Engineer: Which surface of the target does this antibody cover?

Analyst: It covers a mostly helical patch of Mini-ribonuclease 3 from Bacillota, where small alanines lie among charged arginines and glutamates.

Engineer: Here are the sequences, numbered sequentially along each chain.

Target: MNRDAFPNGQLPGSLELAYLGDTLWDLMVRTRLVRKGGRMRDLHRAAVKQVCAKAQSDALARIEAALTEEESAVVRRARNAKQTPPRNADPGDYHRATALEALVGWLYLNGQTARMDELMNAALPEEK

Starting antibody Fv: VH: QITLKESGPTLVKPTQTLTLTCTVSGFSLTKYSVHWIRQPPGKALEWLGVIWIDGDKRYNAAFMSRLTITKDNSKNQVVLTMNNMDPVDTATYYCARKTDGGRGFAYWGQGTLVTVSS VL: DIQMTQSPSSLSASVGDRVTITCKASQDISSFLAWYQQKPGKAPKLLIYDAKKLQTGVPDRFSGSGYGTDFTFTISSLQPEDIATYFCQQRYSFPVTFGQGTKLEIK

Computed backbone of the complex, before any changes:
């Protein structure tokens, strides 16, 4: 769960953090949708819409001024990590999506789950 | 003791370029971002931009075409350059740093009033 | 850009009074709001961050509340040294933006 599970307490690199963060983001999105309720088809459609690279890029942009110095460093490092975006993805959106996922993974592995929840709830679109 | 201090000209003519230097002490520019914020007389504060520890920058779109922020980590200096000054740019210019947790602007320079007039 | 609107624009109160200033954001900014005090000719001083958290060294007569779009700043018992302009600032999205200020005077 925390950084003590890694060699020398050293967290993994940006892409590995994003790998974990992808799952965490999806989990948090789906949890929020289940709490709201509705038909499963509608929940699935909403989840897919919120986990795509464009939606994640927009989510990061909404909260970017709210990040601490350390969180901003994680985001910028991950945005600059070398990767090949999918053919149909906007490269900027894909890099920013990776940055958001890396932030989520980083907060989780550092045991900052309350901060993670705060930022992710602020980054997601308003509910009705 | 954390300090920031703005220095540069207090009077510039319209169309001239303003250059202000923020000199910092008590913290490292490799650890904290620095923001530039201005306040026209009797008006609200306006955020101009930020330079982060890695040298990346963000500018307020309203000033983006004529604004440059640079820094020299070894000299503890952050430099604001604003081209094509106009009388509406008359303001007190501040550099600022956030709290250790990055939650609000806790540390401000004293500010320098820049008057733009013929 | 997120607009921050304060009310009232000016306020006159007596020593000991409870003073309330409001700030409204043009969109949901969660809790990412700060309150500042500014005296004439001086740089702003951070009083409250994250809507309700008191900055170190700030007297506890100052407080804040709110979430989303509507925020309130309170001085529980006004003191003579509290004469200043007070303003809010959102730090949710770039560009960060500030309220126009509320000038507080003592009767």
């Amino acid at each position: 769960m925390n950084r003590d599970a890694f060699p020398n307490g050293q967290l993994p690199g940006s892409l590995e953090l994003a790998y974990l963060g992808d799952t965490l983001w999806d989990l948090m999105v789906r949890t929020r949708l289940v709490r709201k309720g509705g038909r499963m088809r509608d929940l699935h459609r909403a989840a897919v819409k919120q986990v795509c690279a464009k939606a994640q890029s927009d989510a990061l942009a909404r909260i970017e001024a709210a990040l601490t110095e350390e969180e901003s460093a994680v985001v910028r490092r991950a945005r600059n990590a070398k990767q090949t975006p999918p053919r149909n993805a906007d490269p900027g959106d894909y890099h920013r999506a990776t940055a958001l996922e890396a932030l989520v993974g980083w907060l989780y592995l550092n045991g900052q789950t309350a901060r993670m929840d705060e930022l992710m709830n602020a980054a997601l679109p308003e509910e009705k | 003791q954390i300090t920031l201090k703005e220095s540069g000209p207090t009077l510039v003519k319209p169309t001239q370029t303003l250059t202000l230097t923020c000199t910092v002490s008590g913290f490292s520019l490799t650890k904290y971002s620095v923001h530039w914020i201005r306040q026209p007389p009797g008006k609200a504060l306006e955020w101009l931009g930020v330079i982060w520890i890695d040298g990346d920058k963000r500018y307020n779109a309203a000033f983006m075409s004529r604004l440059t922020i640079t820094k020299d980590n070894s000299k503890n200096q952050v430099v604001l350059t604003m081209n094509n000054m106009d009388p509406v740019d008359t303001a007190t210019y501040y550099c600022a740093r956030k709290t250790d947790g990055g939650r609000g602007f806790a540390y401000w320079g004293q500010g320098t009033l820049v008057t733009v007039s013929s | 850009d997120i607009q921050m609107t304060q009310s009232p624009s000016s306020l006159s109160a007596s020593v000991g009074d409870r003073v309330t200033i409001t700030c409204k954001a043009s969109q949901d900014i969660s809790s990412f709001l700060a309150w500042y005090q500014q005296k004439p000719g001086k740089a702003p001083k951070l009083l409250i961050y994250d809507a309700k958290k008191l900055q170190t060294g700030v007297p506890d007569r100052f407080s804040g509340s709110g979430y989303g779009t509507d925020f309130t700043f309170t001085i529980s018992s006004l003191q003579p040294e509290d004469i200043a302009t007070y303003f809010c600032q959102q730090r949710y999205s770039f560009p960060v933006t500030f309220g126009q200020g509320t000038k507080l005077e003592i009767k």

What kind of evidence do we have?

Analyst: The structures and the effects on binding are all computed, reflecting how a structure prediction model judges the interface, and none is measured. Each trial makes a replacement in the baseline, the best design so far, and is compared with it.

Engineer: What happens with heavy-chain Asp54 to Pro, in CDR-H2?

Analyst: It is predicted to weaken binding greatly. The aspartate lies against target Arg76 and forms a salt bridge with it, whereas proline hardly reaches that arginine. Heavy-chain Asp56 also loses its salt bridge to target Arg79. Proline removes a complementary charge and restricts the backbone, and either could be responsible. Asp54 stays.

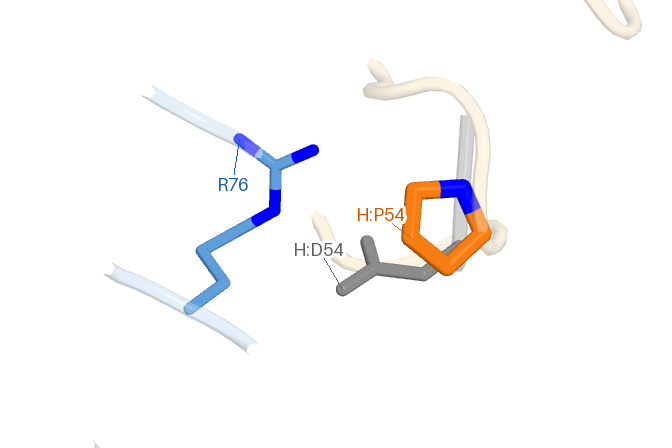
Heavy-chain Asp54 to Pro beside target Arg76, with the old side chain gray, the new one orange and the target blue. Here and below, any dashes link polar atoms that lie close in one sampled model; only those that persist from model to model count as bonds in the text.

Engineer: And light-chain Phe32 to Arg, in CDR-L1?

Analyst: That variant is a far poorer predicted binder, so Phe32 remains. Its ring rests on target Ala66, Glu118 and Ala122. The arginine variant cannot be placed reliably, leaving its contacts unknown. A flexible, charged side chain is plausibly a poor cover for the alanines, even with a glutamate nearby.

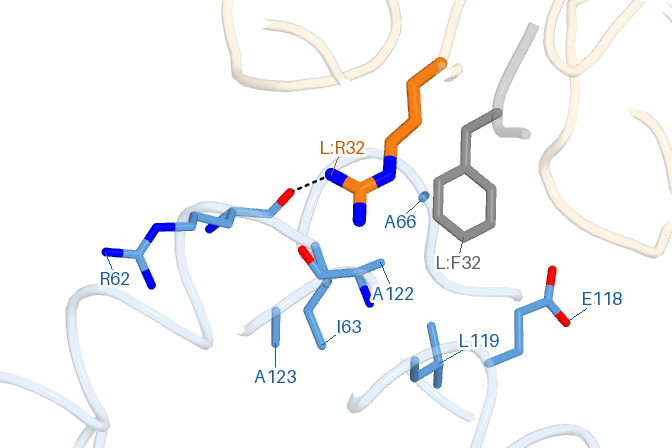
Light-chain Phe32 to Arg, with target residues including Ala66, Glu118 and Ala122.

Engineer: How does heavy-chain Lys31 to Arg, in CDR-H1, fare?

Analyst: Predicted binding is about the same. Both side chains only graze target Glu69, which suggests the form of the positive charge matters little here. Light-chain Ser31 loses its hydrogen bond to target Glu118 without evident cost. The baseline keeps lysine.

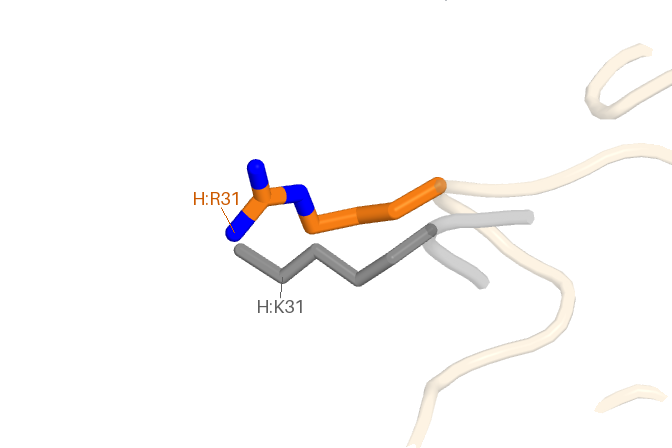
Heavy-chain Lys31 to Arg, with no target residue near enough to draw.

Engineer: What about heavy-chain Lys98 to Leu, in CDR-H3?

Analyst: This replacement is expected to enhance affinity, and it enters the baseline. Lysine donates a hydrogen bond to the backbone of target Ala65, while leucine merely brushes target Glu69, so the local contacts do not explain the gain.

Elsewhere, heavy-chain Ile53 comes against target Ala73, and heavy-chain Asp54 gains a hydrogen bond to target Asn80, though heavy-chain Asp56 stops resting on target Arg76. Light-chain Arg91 trades a hydrogen bond to the backbone of target Ala66 for one to Ala65, and no longer sits near the like charge of target Arg115. The benefit may come from this wider resettling.

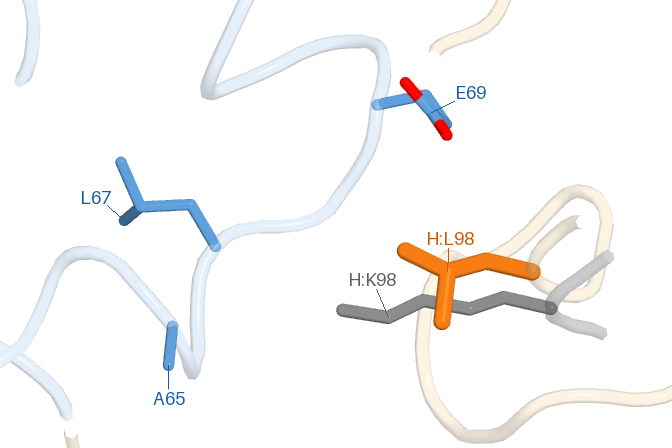
Heavy-chain Lys98 to Leu, with target Ala65, Leu67 and Glu69.

Engineer: What does heavy-chain Ile53 to Ser do in CDR-H2?

Analyst: The variant is predicted to bind better and becomes the baseline. Isoleucine sits against target Ala73, whereas serine makes only glancing contact with target Arg76. Heavy-chain Asp56 settles back onto Arg76, and light-chain Tyr92 gains contact with target Ile63 and a backbone hydrogen bond with target Ala65.

In exchange, heavy-chain Asp54 loses a salt bridge to target Arg79 and its hydrogen bond to Asn80, and heavy-chain Asp56 loses a salt bridge to target Arg76. A smaller, polar residue may let its neighbours seat better, but such mixed changes leave the cause uncertain.

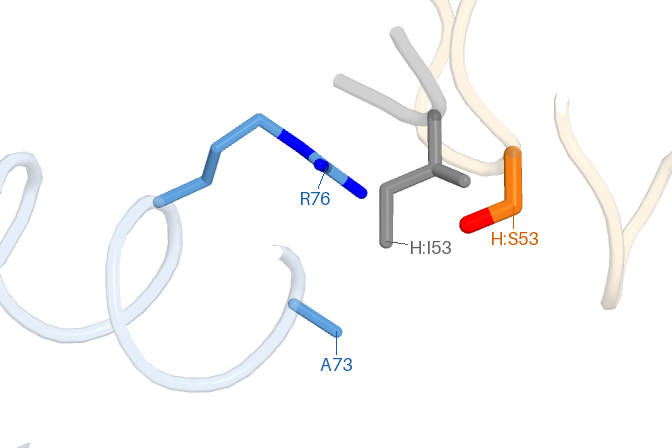
Heavy-chain Ile53 to Ser, with target Ala73 and Arg76.

Engineer: And next door, heavy-chain Trp52 to Ile?

Analyst: It is expected to reduce affinity sharply, so tryptophan stays. Trp52 lies against target Arg76, while isoleucine holds no consistent contact. Light-chain Tyr92 and Ser93 lose hydrogen bonds to the target backbone at Ala65 and Arg62, respectively, and heavy-chain Arg58 ends up near the like charge of target Arg79. A broad aromatic face suits an arginine, and isoleucine probably cannot give the same support.

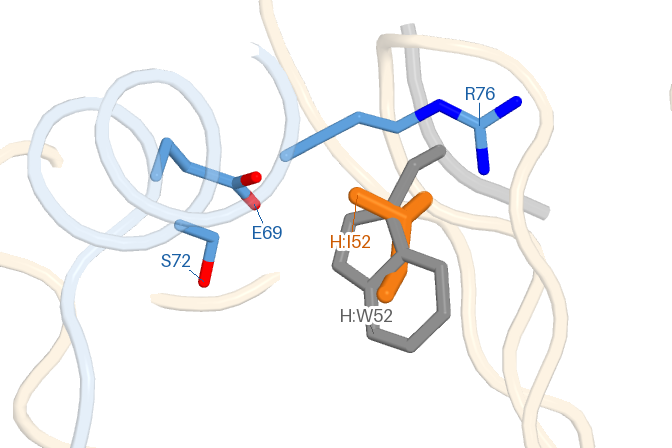
Heavy-chain Trp52 to Ile, with target Glu69, Ser72 and Arg76.

Engineer: What comes of light-chain Lys52 to Ser, in CDR-L2?

Analyst: Expected affinity hardly moves, and the baseline stands. Neither residue keeps a stable contact with the target, so removing this charge appears to leave the interface undisturbed.

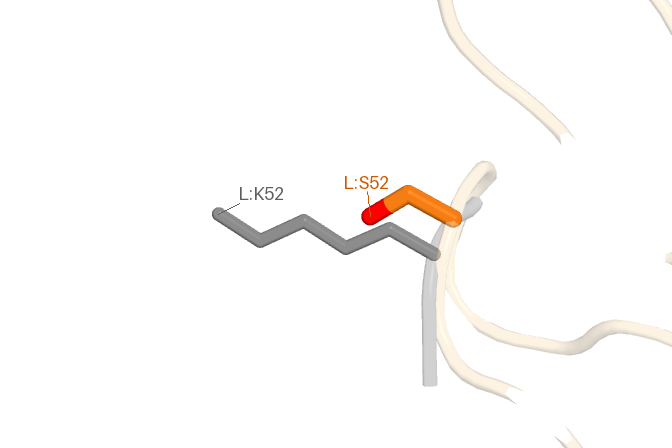
Light-chain Lys52 to Ser, with no target residue near enough to draw.

Engineer: How about light-chain Arg91 to Gly, in CDR-L3?

Analyst: It is predicted to bind about as well. Arginine lies along target Ala65 and Ala66 and hydrogen-bonds to the backbone of Ala65 and Leu67. Glycine gives those up but preserves the backbone-to-backbone hydrogen bond with target Ala66. That suggests the main chain does the important work here. Arg91 stays in the baseline.

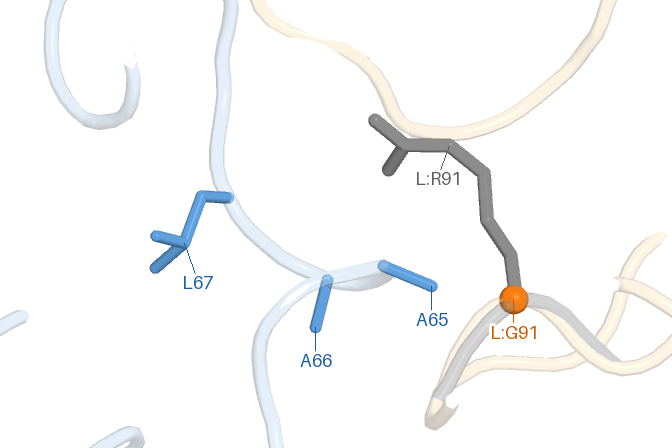
Light-chain Arg91 to Gly, with target Ala65, Ala66 and Leu67.

Engineer: What is the effect of heavy-chain Tyr32 to Phe, in CDR-H1?

Analyst: Predicted binding is essentially unchanged, and tyrosine is retained. Either ring rests against target Glu69, so the hydroxyl that distinguishes them seems dispensable.

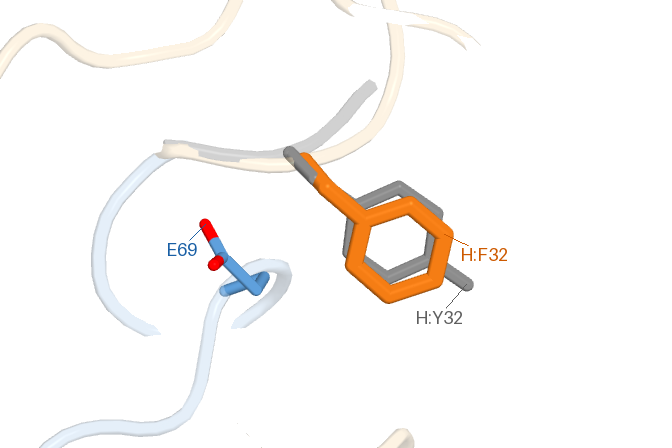
Heavy-chain Tyr32 to Phe, with target Glu69.

Engineer: And light-chain Tyr92 to Phe, in CDR-L3?

Analyst: This is a comparable predicted binder, leaving the baseline as it is. Phenylalanine still covers target Arg62, Ile63 and Ala122 and keeps the backbone hydrogen bonds with Ala65 and Ala66. Tyrosine's hydrogen bond to the backbone of target Ala122 disappears, as does the contact of light-chain Phe32 with that alanine. Neither appears essential.

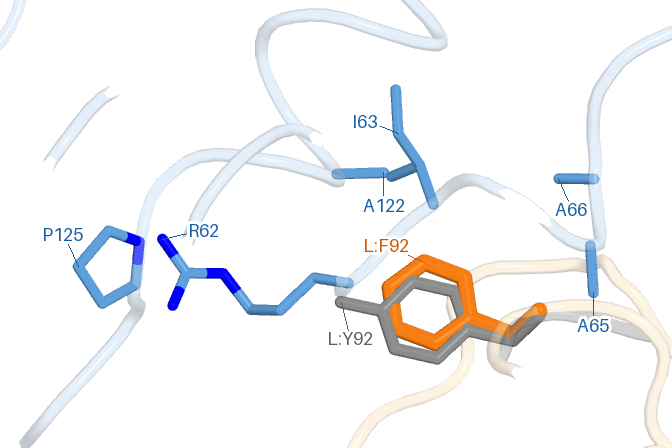
Light-chain Tyr92 to Phe, with target residues including Arg62, Ile63 and Ala122.

Engineer: What happens with light-chain Phe32 to Leu, in CDR-L1?

Analyst: The variant is predicted to bind much worse and is set aside. Where phenylalanine spans target Ala66, Glu118 and Ala122, leucine reaches only Ala66. Light-chain Ser93 also loses its hydrogen bond to the backbone of target Arg62. Taken with the arginine trial, this implies that hydrophobicity alone is insufficient and that the site favors the width and flatness of a ring.

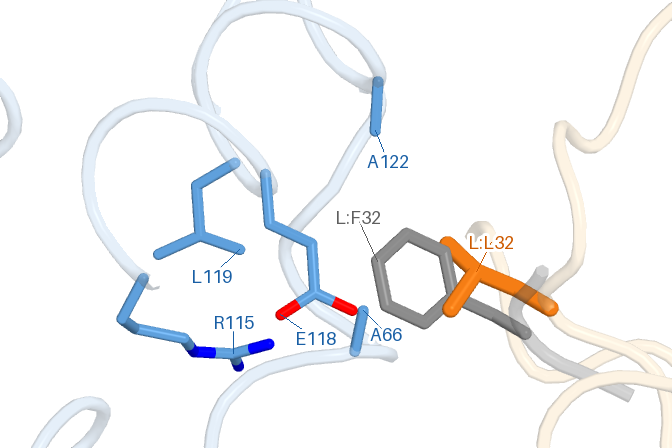
Light-chain Phe32 to Leu, with target residues including Ala66, Glu118 and Ala122.

Engineer: How does light-chain Phe94 to Tyr, in CDR-L3, compare?

Analyst: Affinity is expected to stay about level. Both rings lie over target Glu64 and Ala65, and the added hydroxyl picks up no new interaction. The baseline keeps phenylalanine.

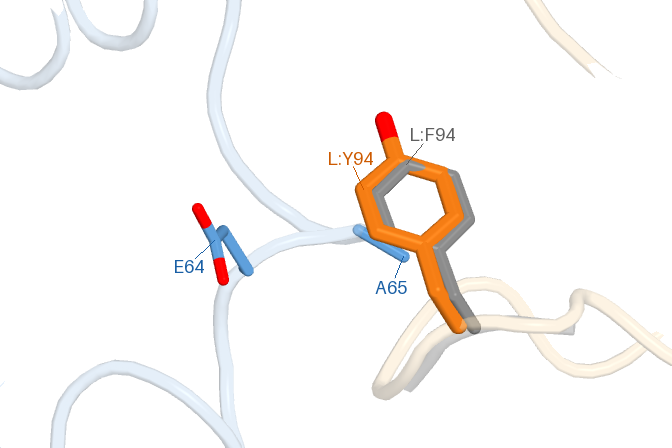
Light-chain Phe94 to Tyr, with target Glu64 and Ala65.

Engineer: What about light-chain Tyr92 to Leu, in the same loop?

Analyst: It is predicted to strengthen binding, and it joins the baseline. Leucine gives up tyrosine's contacts with target Ala122 but stays against Arg62 and Ile63. Its backbone hydrogen bonding now includes target Glu64 as well as Ala65 and Ala66. Heavy-chain Arg103 is no longer close to the like charge of target Arg115, while light-chain Arg91 loses its hydrogen bond to the backbone of target Leu67.

Since phenylalanine here makes no real difference, removing the hydroxyl is unlikely to be the explanation. The smaller side chain may let the loop pair more closely with the target backbone.

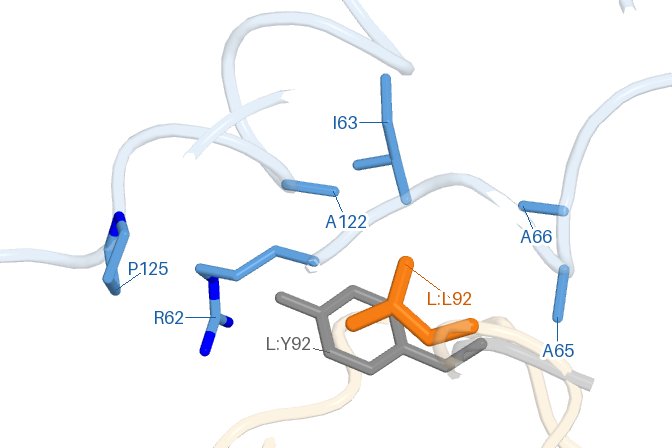
Light-chain Tyr92 to Leu, with target residues including Arg62, Ile63, Ala65 and Ala66.

Engineer: What does heavy-chain Gly101 to Asn do in CDR-H3?

Analyst: It leaves predicted binding much as it is, so glycine remains. Both residues only skim target Thr68. There seems to be room for a side chain, but asparagine finds no partner for its amide.

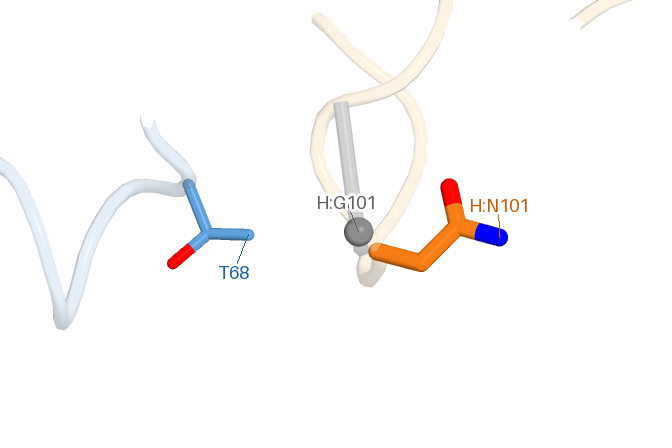
Heavy-chain Gly101 to Asn, with target Thr68.

Engineer: And light-chain Ser30 to Thr, in CDR-L1?

Analyst: The two are similar predicted binders, and serine stays. Threonine, with its extra methyl group, sits against target Ala122, which serine scarcely reaches. Meanwhile, light-chain Asp50 comes near the like charge of target Glu118. These effects may offset each other, or both may be small.

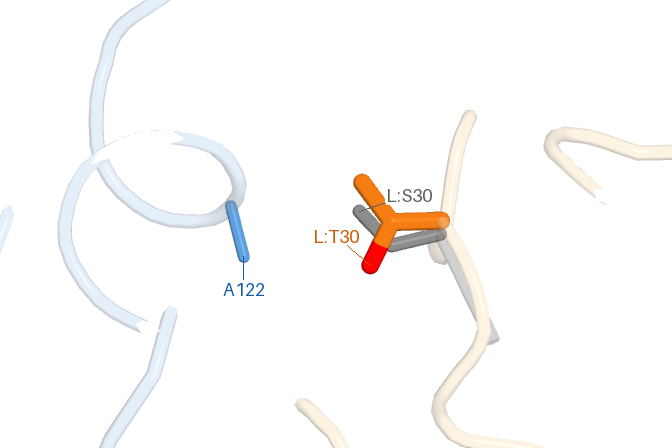
Light-chain Ser30 to Thr, with target Ala122.

Engineer: How does heavy-chain Asp56 to Glu, in CDR-H2, fare?

Analyst: No appreciable change in affinity is expected. Either acid leans on target Arg76 and forms a salt bridge with target Arg79, whose flexible side chain probably accommodates the extra length. The baseline retains aspartate.

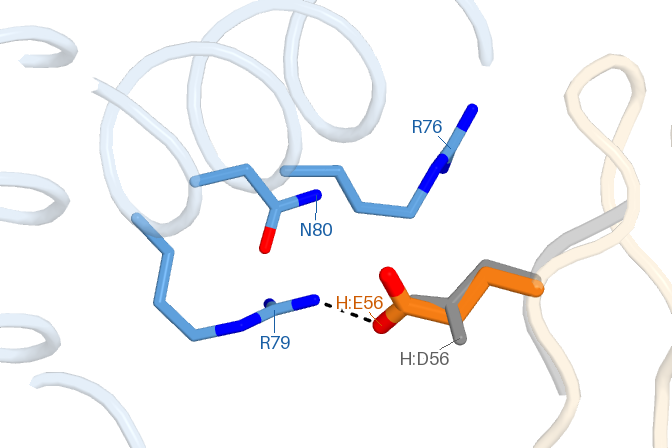
Heavy-chain Asp56 to Glu, with target Arg76, Arg79 and Asn80.

Engineer: What about light-chain Phe94 to Tyr, now that its loop carries Leu92?

Analyst: Again it is predicted to bind about equally, and it is not carried forward. Both rings still cover target Glu64 and Ala65, so the hydroxyl looks neutral in either background.

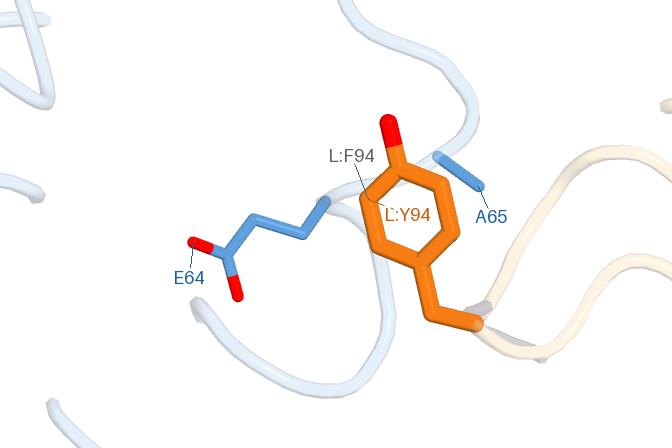
Light-chain Phe94 to Tyr, shown beside target Glu64 and Ala65.

Engineer: Which design is best overall?

Analyst: The one combining heavy-chain Lys98 to Leu, heavy-chain Ile53 to Ser and light-chain Tyr92 to Leu. It is a far better predicted binder than the starting design, and its interface is modelled with confidence.

Final design: VH: QITLKESGPTLVKPTQTLTLTCTVSGFSLTKYSVHWIRQPPGKALEWLGVIWSDGDKRYNAAFMSRLTITKDNSKNQVVLTMNNMDPVDTATYYCARLTDGGRGFAYWGQGTLVTVSS VL: DIQMTQSPSSLSASVGDRVTITCKASQDISSFLAWYQQKPGKAPKLLIYDAKKLQTGVPDRFSGSGYGTDFTFTISSLQPEDIATYFCQQRLSFPVTFGQGTKLEIK

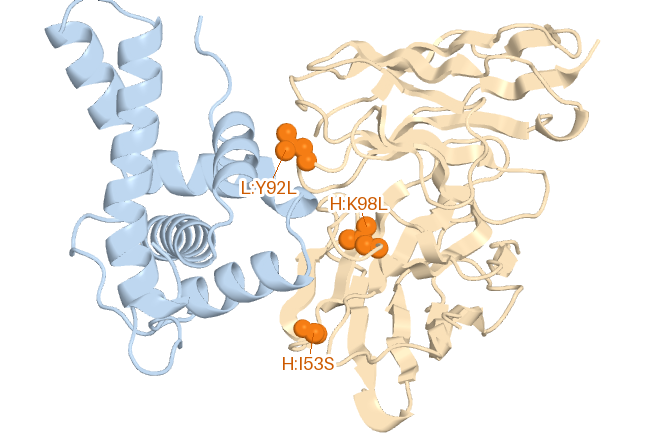
The whole final complex, with the target pale blue, the binder pale orange and the side chains that differ from the start as orange spheres.

Engineer: So what does this target want from a binder?

Analyst: Around target Arg76 and Arg79, the predictions favor an aromatic face with acids beside it: heavy-chain Trp52, Asp54, and either Asp or Glu at 56. Target Glu69 meets a ring at heavy-chain 32, Tyr or Phe, and takes hydrogen bonds from heavy-chain Ser33, while target Glu64 pairs with heavy-chain Arg58. No trial tests that serine or arginine.

On the light chain, they favor Phe32 across target Ala66, Glu118 and Ala122, and a CDR-L3 whose backbone pairs with the target's from Glu64 to Ala66. Leucine is preferred at light-chain 92, either Phe or Tyr serves at 94, and the side chain at 91 seems optional. They also favor Ser at heavy-chain 53 and Leu at heavy-chain 98, which make little contact themselves and may help their neighbours fit.

Conservative replacements at the rim bring little predicted gain. What the predictions argue against is proline in place of heavy-chain Asp54, and trading the ring of heavy-chain Trp52 or light-chain Phe32 for a nonaromatic side chain, even a hydrophobic one.